Antibody recognition of the scorpion toxin Hj1a

The target is delta-buthitoxin-Hj1a from Hottentotta judaicus: EEVRDAYIAQPHNCVYHCFRDSYCNDLCIKHGAESGECKWFTSSGNACWCVKLPKSEPIKVPGKCH

The starting antibody Fv, numbered sequentially along each chain, is: VH: QVQLVQSGGGVVQPGRSLKLSCLASGYTFSDFKHNWVKQRPGRGLEWIGRINVYTGRLHYNQDFKDRFTISRDKSKNTLYLQMNSLRPEDTAVYYCAREVNGGLADWGQGTLVTVSS VL: DIQMTQSPSTLSASVGDRVTITCKASENINTALSWYQQKPGKAPKLLIYGASNLQTGVPSRFSGSGSGTDFTLTISSLQPDDFATYYCGQAYSDIGTFGQGTKVEVK

Folding the sequences together gives this model.
């Protein structure tokens, strides 16, 4: 399956806010990624970034979180 | 209380090796990325590399990748910098730092390494 | 690698002055920019993270602004404790980088 690095999304184009790298790594692996980390996202703070996330998983795209 | 206590510096001859230590306390060491930073006397800050303590994932400034190795021991809450084939231009103060919110929020006191004959 | 260019390299100022230091990134780093203060013989101290967020314990006379490639650190009214060297740094990419530093010294 094809993969890419991205901020993994919840429903409604929302990121997973975070503080600890361990939280994001466990989350990303659960969703089939190679690894994850808590990374500075925007003025709204940090979000979970996944390395080699399967393309079947939704990711944050430009636009608002609903 | 977050604290990073450094050790392992000293005066060494060119071509030798040295291993620096950085002991973390006051937080969960494996939850954060950590960095090593070099500062030559009278000069600016130079980033060496970053380790994700939880995963072990590493990233290096290319200038250091062939001679310097970052590692950690999670059970000892300790970050390491192994420096090999030391040169006079490696004479510097070396800092460890914890990364929070994309910034280096907490710094060790620095360790002086002097490379001279 | 993302190059960070600070200006000026040296700045002479008096207590009470408004001081502005700029940092320019060679490519877009969104808001992933931090500012550091360093005094001789001491470790750097984080002042600002995420371009504009004041780190805990940092006086409110310090502020940061900018996004993309152009960033500014402002000291609204310089105090004697603020004479130091200032660095910007980015952790947007996997390879971190620092600006070359700005020394703020007594006029």
């Amino acid at each position: 399956e094809e993969v890419r690095d991205a901020y993994i999304a919840q429903p409604h184009n929302c990121v997973y806010h975070c503080f600890r790298d361990s939280y994001c790594n466990d989350l990303c692996i659960k969703h089939g990624a190679e690894s994850g980390e808590c990374k500075w996202f925007t003025s709204s703070g940090n979000a979970c970034w996944c390395v080699k996330l399967p393309k079947s998983e939704p990711i944050k795209v430009p636009g608002k979180c609903h | 209380q977050v604290q990073l206590v450094q050790s392992g510096g000293g005066v060494v001859q060119p071509g030798r090796s040295l291993k620096l230590s950085c002991l973390a306390s006051g937080y969960t060491f494996s939850d954060f990325k950590h960095n090593w930073v070099k500062q030559r006397p009278g000069r600016g800050l130079e980033w060496i590399g970053r380790i994700n303590v939880y995963t072990g994932r590493l990233h290096y400034n290319q200038d250091f990748k062939d001679r310097f190795t970052i590692s950690r021991d999670k059970s000892k809450n300790t970050l390491y910098l192994q420096m090999n084939s030391l040169r006079p231009e490696d004479t510097a103060v070396y800092y460890c730092a914890r990364e929070v919110n994309g910034g280096l929020a907490d710094w060790g006191q620095g360790t002086l390494v002097t490379v001279s004959s | 690698d993302i190059q960070m260019t600070q200006s000026p390299s040296t700045l002479s100022a008096s207590v009470g002055d408004r001081v502005t230091i700029t940092c320019k990134a060679s490519e877009n780093i969104n808001t992933a920019l931090s500012w550091y203060q360093q005094k001789p013989g001491k470790a750097p101290k984080l002042l600002i993270y995420g371009a504009s967020n004041l780190q805990t314990g940092v006086p409110s006379r310090f502020s940061g602004s900018g996004s993309g490639t152009d960033f500014t650190l402002t000291i609204s009214s310089l105090q004697p404790d603020d004479f130091a060297t200032y660095y910007c740094g980015q952790a947007y990419s996997d390879i971190g980088t620092f600006g070359q530093g700005t020394k703020v010294e007594v006029k």

All structures and binding effects here are computed rather than measured.

The first mutant combines heavy N101→A and light Y49→N. Both original residues rest against target W40, and N101 also hydrogen-bonds to target N46. The predicted binding verdict is unfavorable. A101 still touches N46 but cannot bond through its side chain, and N49 makes no lasting contact. Shortening both residues probably leaves the large tryptophan ring poorly covered.

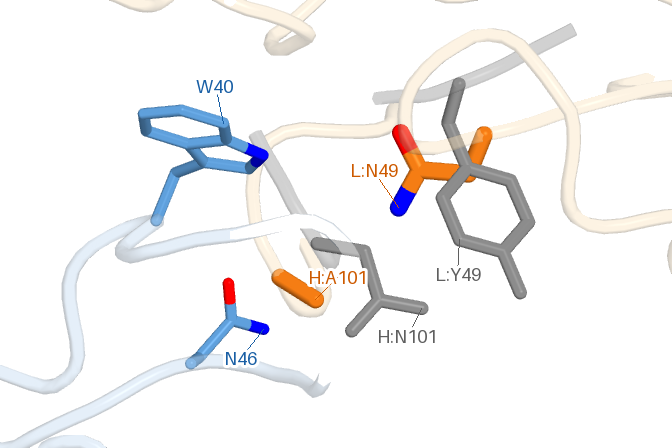
Heavy N101→A and light Y49→N near target W40 and N46, with old side chains gray, new ones orange and target residues blue. Only one of the repeated predictions is pictured each time, with dashes for its possible hydrogen bonds; the text counts only contacts that most of the models share.

Heavy D31→S and K33→Y come with light T31→Y and Y92→Q. D31 forms a salt bridge with target R20 and hydrogen bonds with D21 and S22, while K33 pairs with target D21 and E37. Light T31 bonds to target W40, and Y92 grazes target K39. Incorporating these changes is predicted to reduce affinity greatly. No reliable bound arrangement emerges, possibly because complementary charges have been removed.

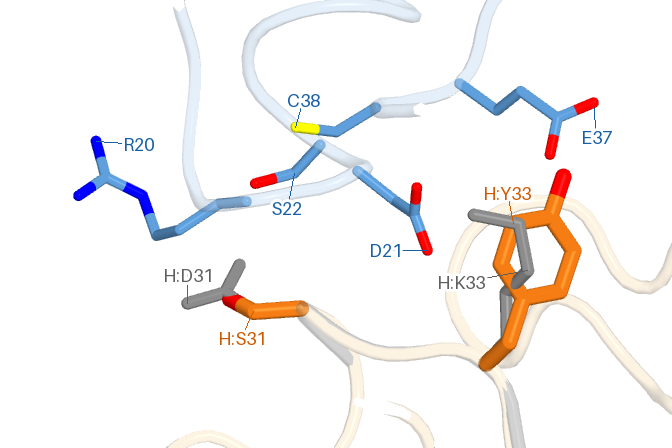
Heavy K33→Y and D31→S, overlaid on the parent's pose, with target R20, D21, S22, E37 and C38.

Heavy V100→I alters a residue lying against target F19, while heavy A105→E alters one with no regular contact. Think of this pair as a predicted upgrade to binding. I100 still meets F19 and E105 stays off the target, but light A32 now packs against target W40 and light Y92 gains a backbone hydrogen bond with target K39. The benefit may be indirect, and these contacts do not reveal which change supplies it. This mutant becomes the parent sequence.

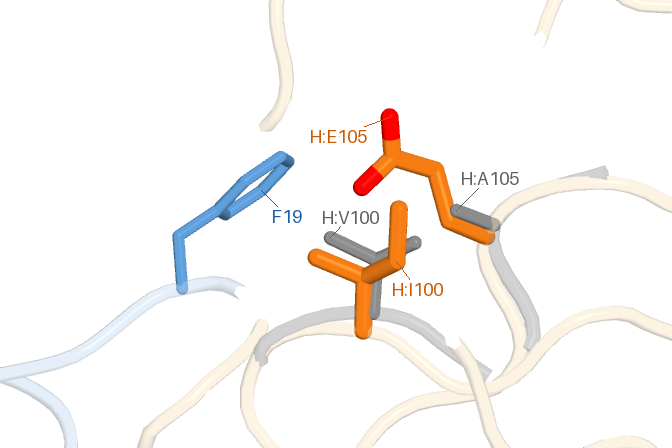
Heavy V100→I and A105→E, shown with target F19.

Heavy T28→D is paired with heavy N52→V. T28 has no stable partner, and N52 only brushes target D21, G36 and E37. With these changes, the modelled complex seems more tightly bound. D28 forms a salt bridge with target R20, and V52 nestles against D21 and E37. Heavy R57 takes over the E37 salt bridge from heavy K33, and heavy Y54 loses a hydrogen bond to target D26. The added charge pairing and closer fit plausibly outweigh the losses. Both changes join the parent sequence.

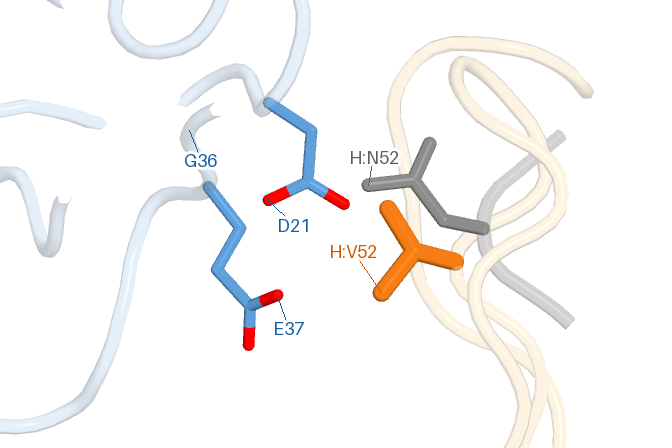
Heavy N52→V beside target D21, G36 and E37.

Heavy D31→R and light T31→L replace the aspartate engaging target R20, D21 and S22 and the threonine bonded to target W40. Predicted affinity, with the parent sequence as reference, decreases sharply. The complex has no dependable pose. An arginine facing R20 would turn attraction into repulsion, and leucine has no hydroxyl to offer W40.

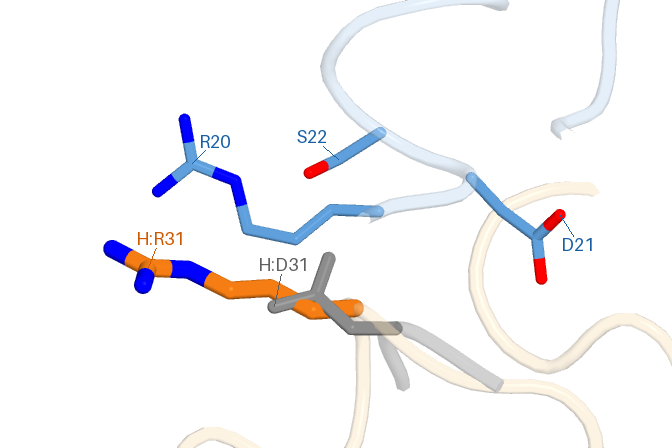
Heavy D31→R near target R20, D21 and S22.

Another mutant carries heavy D31→L, Y54→E and T55→I with light Y49→F. D31 pairs with target R20, Y54 lies on the target helix at S22 and N25, T55 meets N25, and Y49 rests on target W40. Here the computed verdict is strongly unfavorable. I55 and F49 preserve packing, but L31 offers only nonpolar contact with target F19 and R20, and the heavy D28 salt bridge disappears. E54 reaches R20 yet sits close to the like charge of target D21. Disturbed charge pairing is a likely cost.

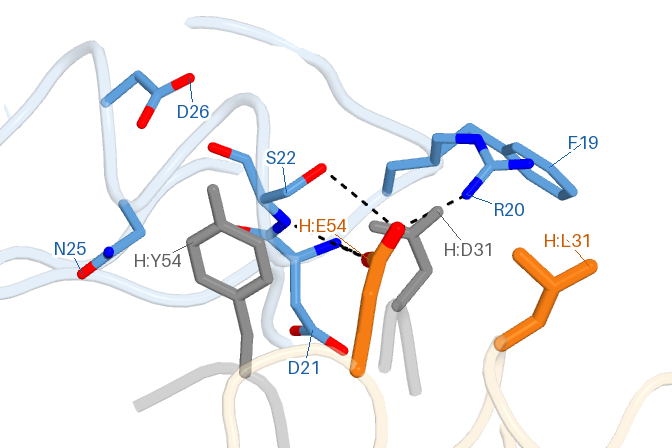
Heavy Y54→E and D31→L with target F19, R20, D21, S22, N25 and D26.

Heavy R57→I accompanies light Y49→D. R57 forms salt bridges with target D5 and E37 and touches V51, while Y49 covers target W40. Making these changes is expected to reduce affinity. I57 merely skims target S35, and D49 loses touch with the target. Heavy K33 regains its bridge to E37, apparently too little to replace the arginine's reach and the tyrosine's ring.

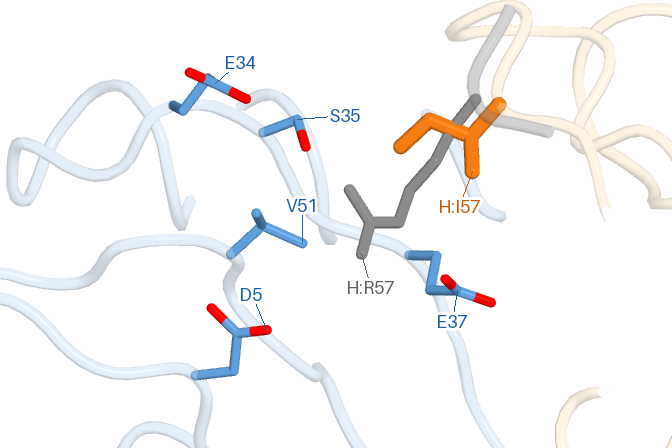
Heavy R57→I with target D5, E34, S35, E37 and V51.

Heavy D31→K, R50→T and I100→F are combined with light Y92→N. D31 engages target R20, D21 and S22, R50 has no regular partner, and I100 and Y92 lightly touch target F19 and K39, respectively. This set amounts to a large predicted downgrade. No convincing pose is found. A positive charge facing R20 is again suspect, although the other changes may contribute.

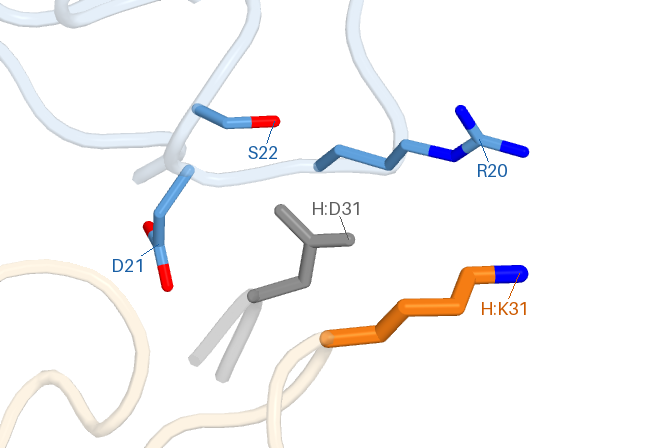
Heavy D31→K near target R20, D21 and S22.

Light G50→P and Y92→F alter residues that just graze target W40 and K39, respectively. With this pair, the predicted complex seems more loosely bound. F92 packs against W40, but P50 makes no lasting contact and heavy N101 slips off the tryptophan. Proline may constrain a loop where glycine allows freedom, though the contacts give no clear explanation.

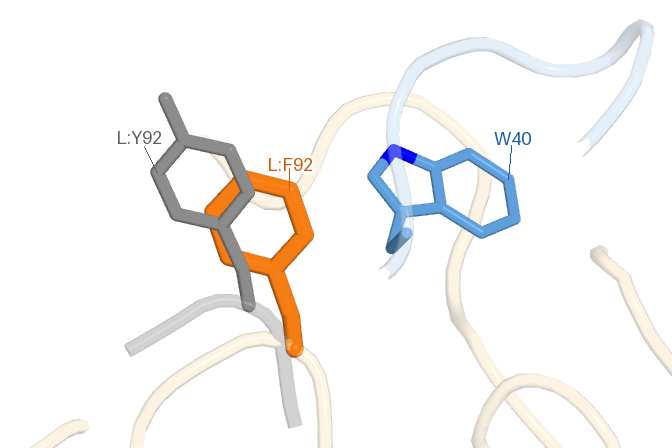
Light Y92→F beside target W40.

Heavy R57→V comes with light A32→V. R57 pairs with target D5 and E37, and A32 is in marginal contact with target W40. Relative to the parent sequence, computed affinity falls steeply. V32 packs on W40 and heavy K33 picks up E37, but V57 does not reach the target. As with isoleucine, a short nonpolar side chain seems a poor substitute for arginine beside these acidic residues.

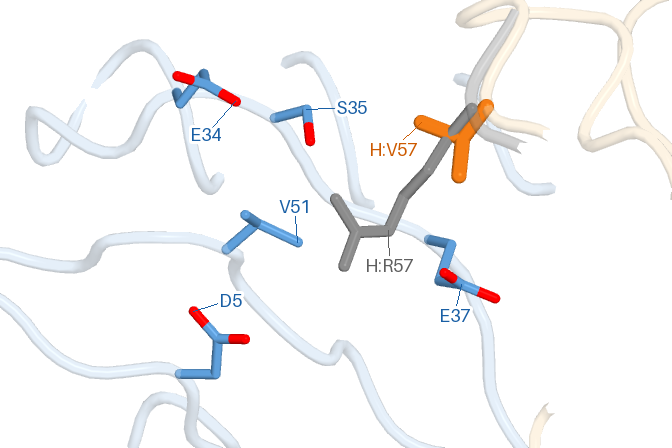
Heavy R57→V with target D5, E34, S35, E37 and V51.

Heavy F32→Y and T55→S are joined by light T31→Q and G50→V. F32 packs against target F19 and T55 against N25, while T31 bonds to target W40 and G50 brushes it. Looking at this combination, the predicted verdict is unfavorable. Y32, S55 and Q31 make only glancing contacts. V50 settles against target W40 and S43, but light Y49 and heavy N101 leave W40, and heavy D28 loses target R20. The new packing appears to displace useful interactions.

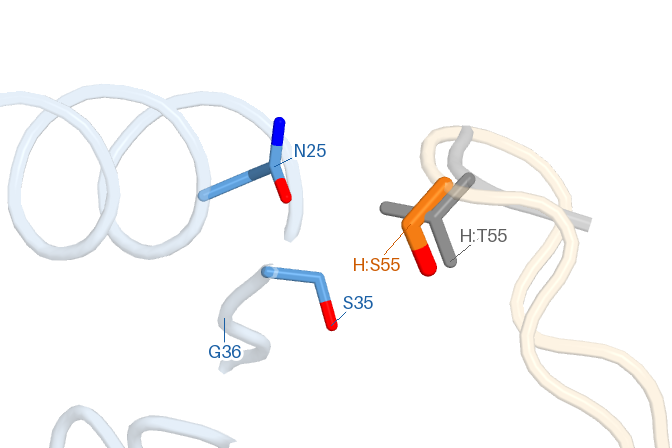
Heavy T55→S near target N25, S35 and G36.

Heavy D31→N and F32→P come with light N30→S and Y49→T. D31 pairs with target R20, F32 and Y49 lie against target F19 and W40, respectively, and N30 has no stable contact. Incorporating the set is predicted to weaken binding greatly. N31 hydrogen-bonds to target D21 and S22 but lacks the charge for a salt bridge. P32 and T49 abandon the aromatic contacts, and S30 only skims W40. Lost charge and lost ring packing probably both matter.

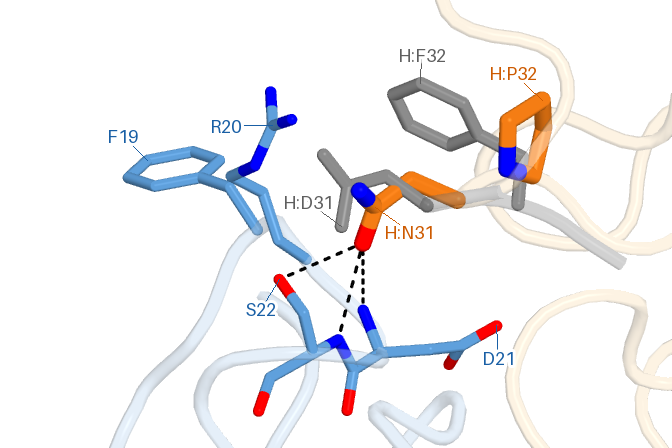
Heavy D31→N and F32→P with target F19, R20, D21 and S22.

Heavy V52→A and light N53→T change the valine seated against target D21 and E37 and an asparagine at the edge of target W40. Think of this mutant as a downgrade in predicted binding. A52 scarcely reaches its neighbors, and T53 loses contact. Valine's branched shape probably fills this space better than either alanine or the original asparagine.

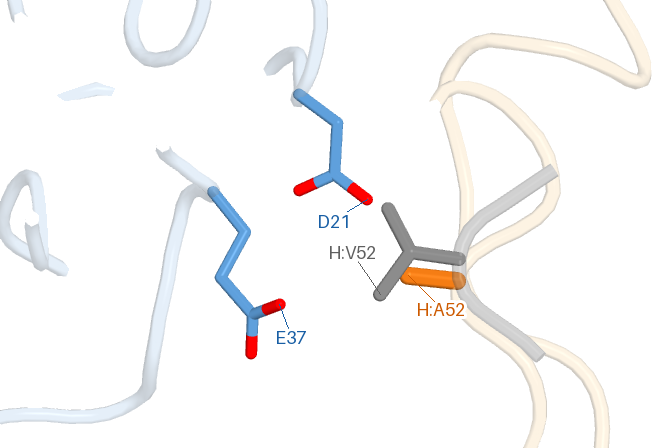
Heavy V52→A beside target D21 and E37.

Heavy I100→P is combined with light T31→D, A91→F and Y92→W. I100 grazes target F19, T31 bonds to target W40, A91 has no regular contact, and Y92 brushes target K39. With these changes, the modelled complex seems more tightly bound. P100 makes a backbone hydrogen bond with target N46. Light D31 bonds to target W40 and S43 and packs against T42. W92 spreads across target Y7, K39, W40 and W49, hydrogen-bonding to Y7 and the backbone at K39 and W40, while F91 stays off the target. The broad indole ring and the carboxylate plausibly suit this aromatic, polar surface, although no change is tested alone. All four enter the parent sequence.

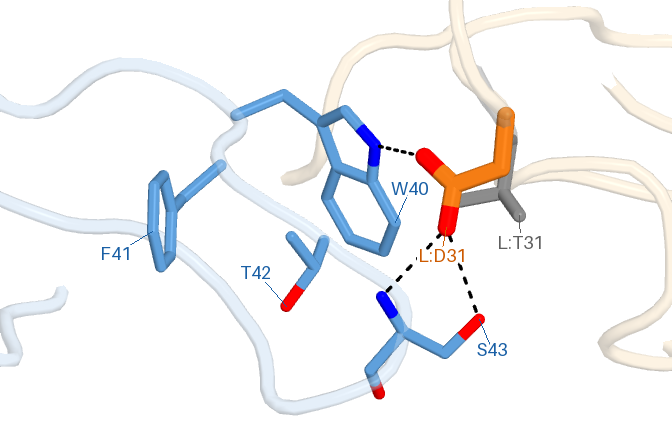
Light T31→D with target W40, F41, T42 and S43.

Heavy D31→E and G102→R alter the salt-bridge partner of target R20 and a glycine that skims target W40. Against the updated parent sequence, predicted affinity decreases. E31 keeps hydrogen bonds with target D21 and S22 but loses the salt bridge, suggesting that length matters as well as charge. R102 finds no partner and may disturb its loop, since heavy P100 and N101 lose their contacts with target N46 and W40, respectively.

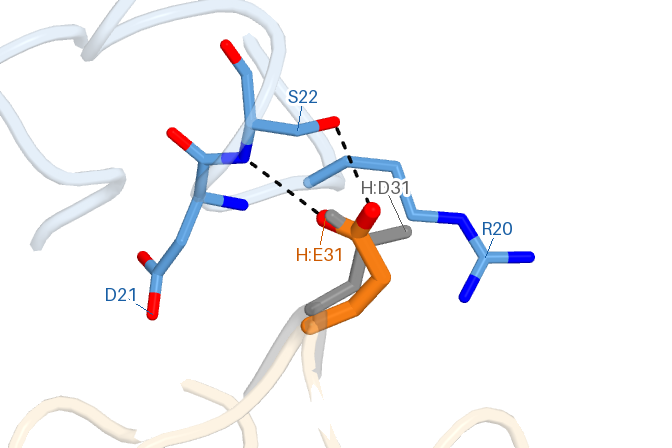
Heavy D31→E near target R20, D21 and S22.

Heavy D31→M, V52→S and Y54→L accompany light D31→S. The original heavy residues together engage target R20, D21, S22, N25 and E37, while light D31 holds target W40, T42 and S43. The computed verdict on binding is strongly unfavorable. No credible pose results, perhaps because both chains give up polar anchors at once.

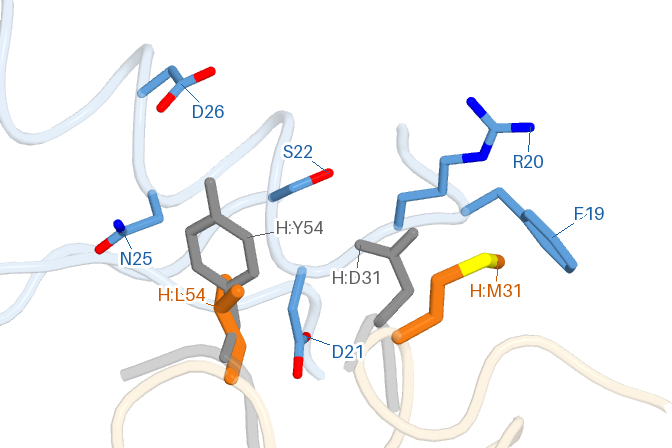
Heavy D31→M and Y54→L with target F19, R20, D21, S22, N25 and D26.

Heavy K33→L is paired with heavy Y54→R. K33 forms a salt bridge with target D21, touches E37 and bonds to the C38 backbone, while Y54 lies against target S22 and N25. Incorporating the pair is expected to reduce affinity markedly. The bound arrangement is uncertain, but leucine cannot supply lysine's polar interactions, and flexible arginine may cover the helix less well than a ring.

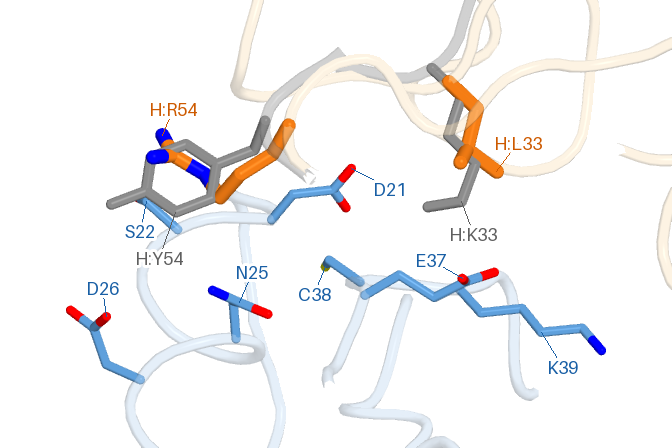
Heavy Y54→R and K33→L with target D21, S22, N25, D26, E37, C38 and K39.

The best design carries heavy T28→D, N52→V, V100→P and A105→E with light T31→D, A91→F and Y92→W. It has a confidently modelled interface and is predicted to bind far better than the starting antibody.

Its sequence is: VH: QVQLVQSGGGVVQPGRSLKLSCLASGYDFSDFKHNWVKQRPGRGLEWIGRIVVYTGRLHYNQDFKDRFTISRDKSKNTLYLQMNSLRPEDTAVYYCAREPNGGLEDWGQGTLVTVSS VL: DIQMTQSPSTLSASVGDRVTITCKASENINDALSWYQQKPGKAPKLLIYGASNLQTGVPSRFSGSGSGTDFTLTISSLQPDDFATYYCGQFWSDIGTFGQGTKVEVK

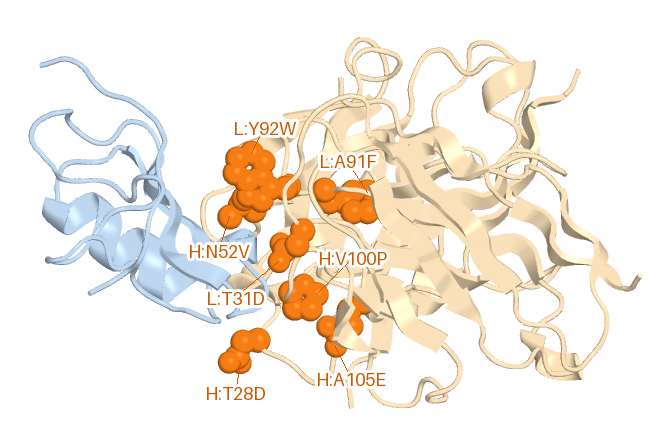
The final complex, with the target pale blue, the antibody pale orange and side chains that differ from the start as orange spheres.

For this target, the predictions favor matched charges on the heavy chain: D28 and D31 facing target R20, K33 facing D21, and R57 facing E37. Around these, they favor heavy F32 against target F19, a compact branched V52 against D21 and E37, and Y54 and T55 along the helix. Target W40 is best surrounded by aromatic and hydrogen-bonding groups, namely light Y49, W92 and D31 and heavy N101, with heavy P100 and N101 also bonding to target N46.

The predictions disfavor replacing heavy D31, even with glutamate or asparagine, putting nonpolar residues at heavy 33 or 57, and using small polar residues at light 49. Mutants that enlarge light G50 or heavy G102 also fare worse. Because every mutant combines changes, these preferences are inferences, firmest where the same pattern recurs.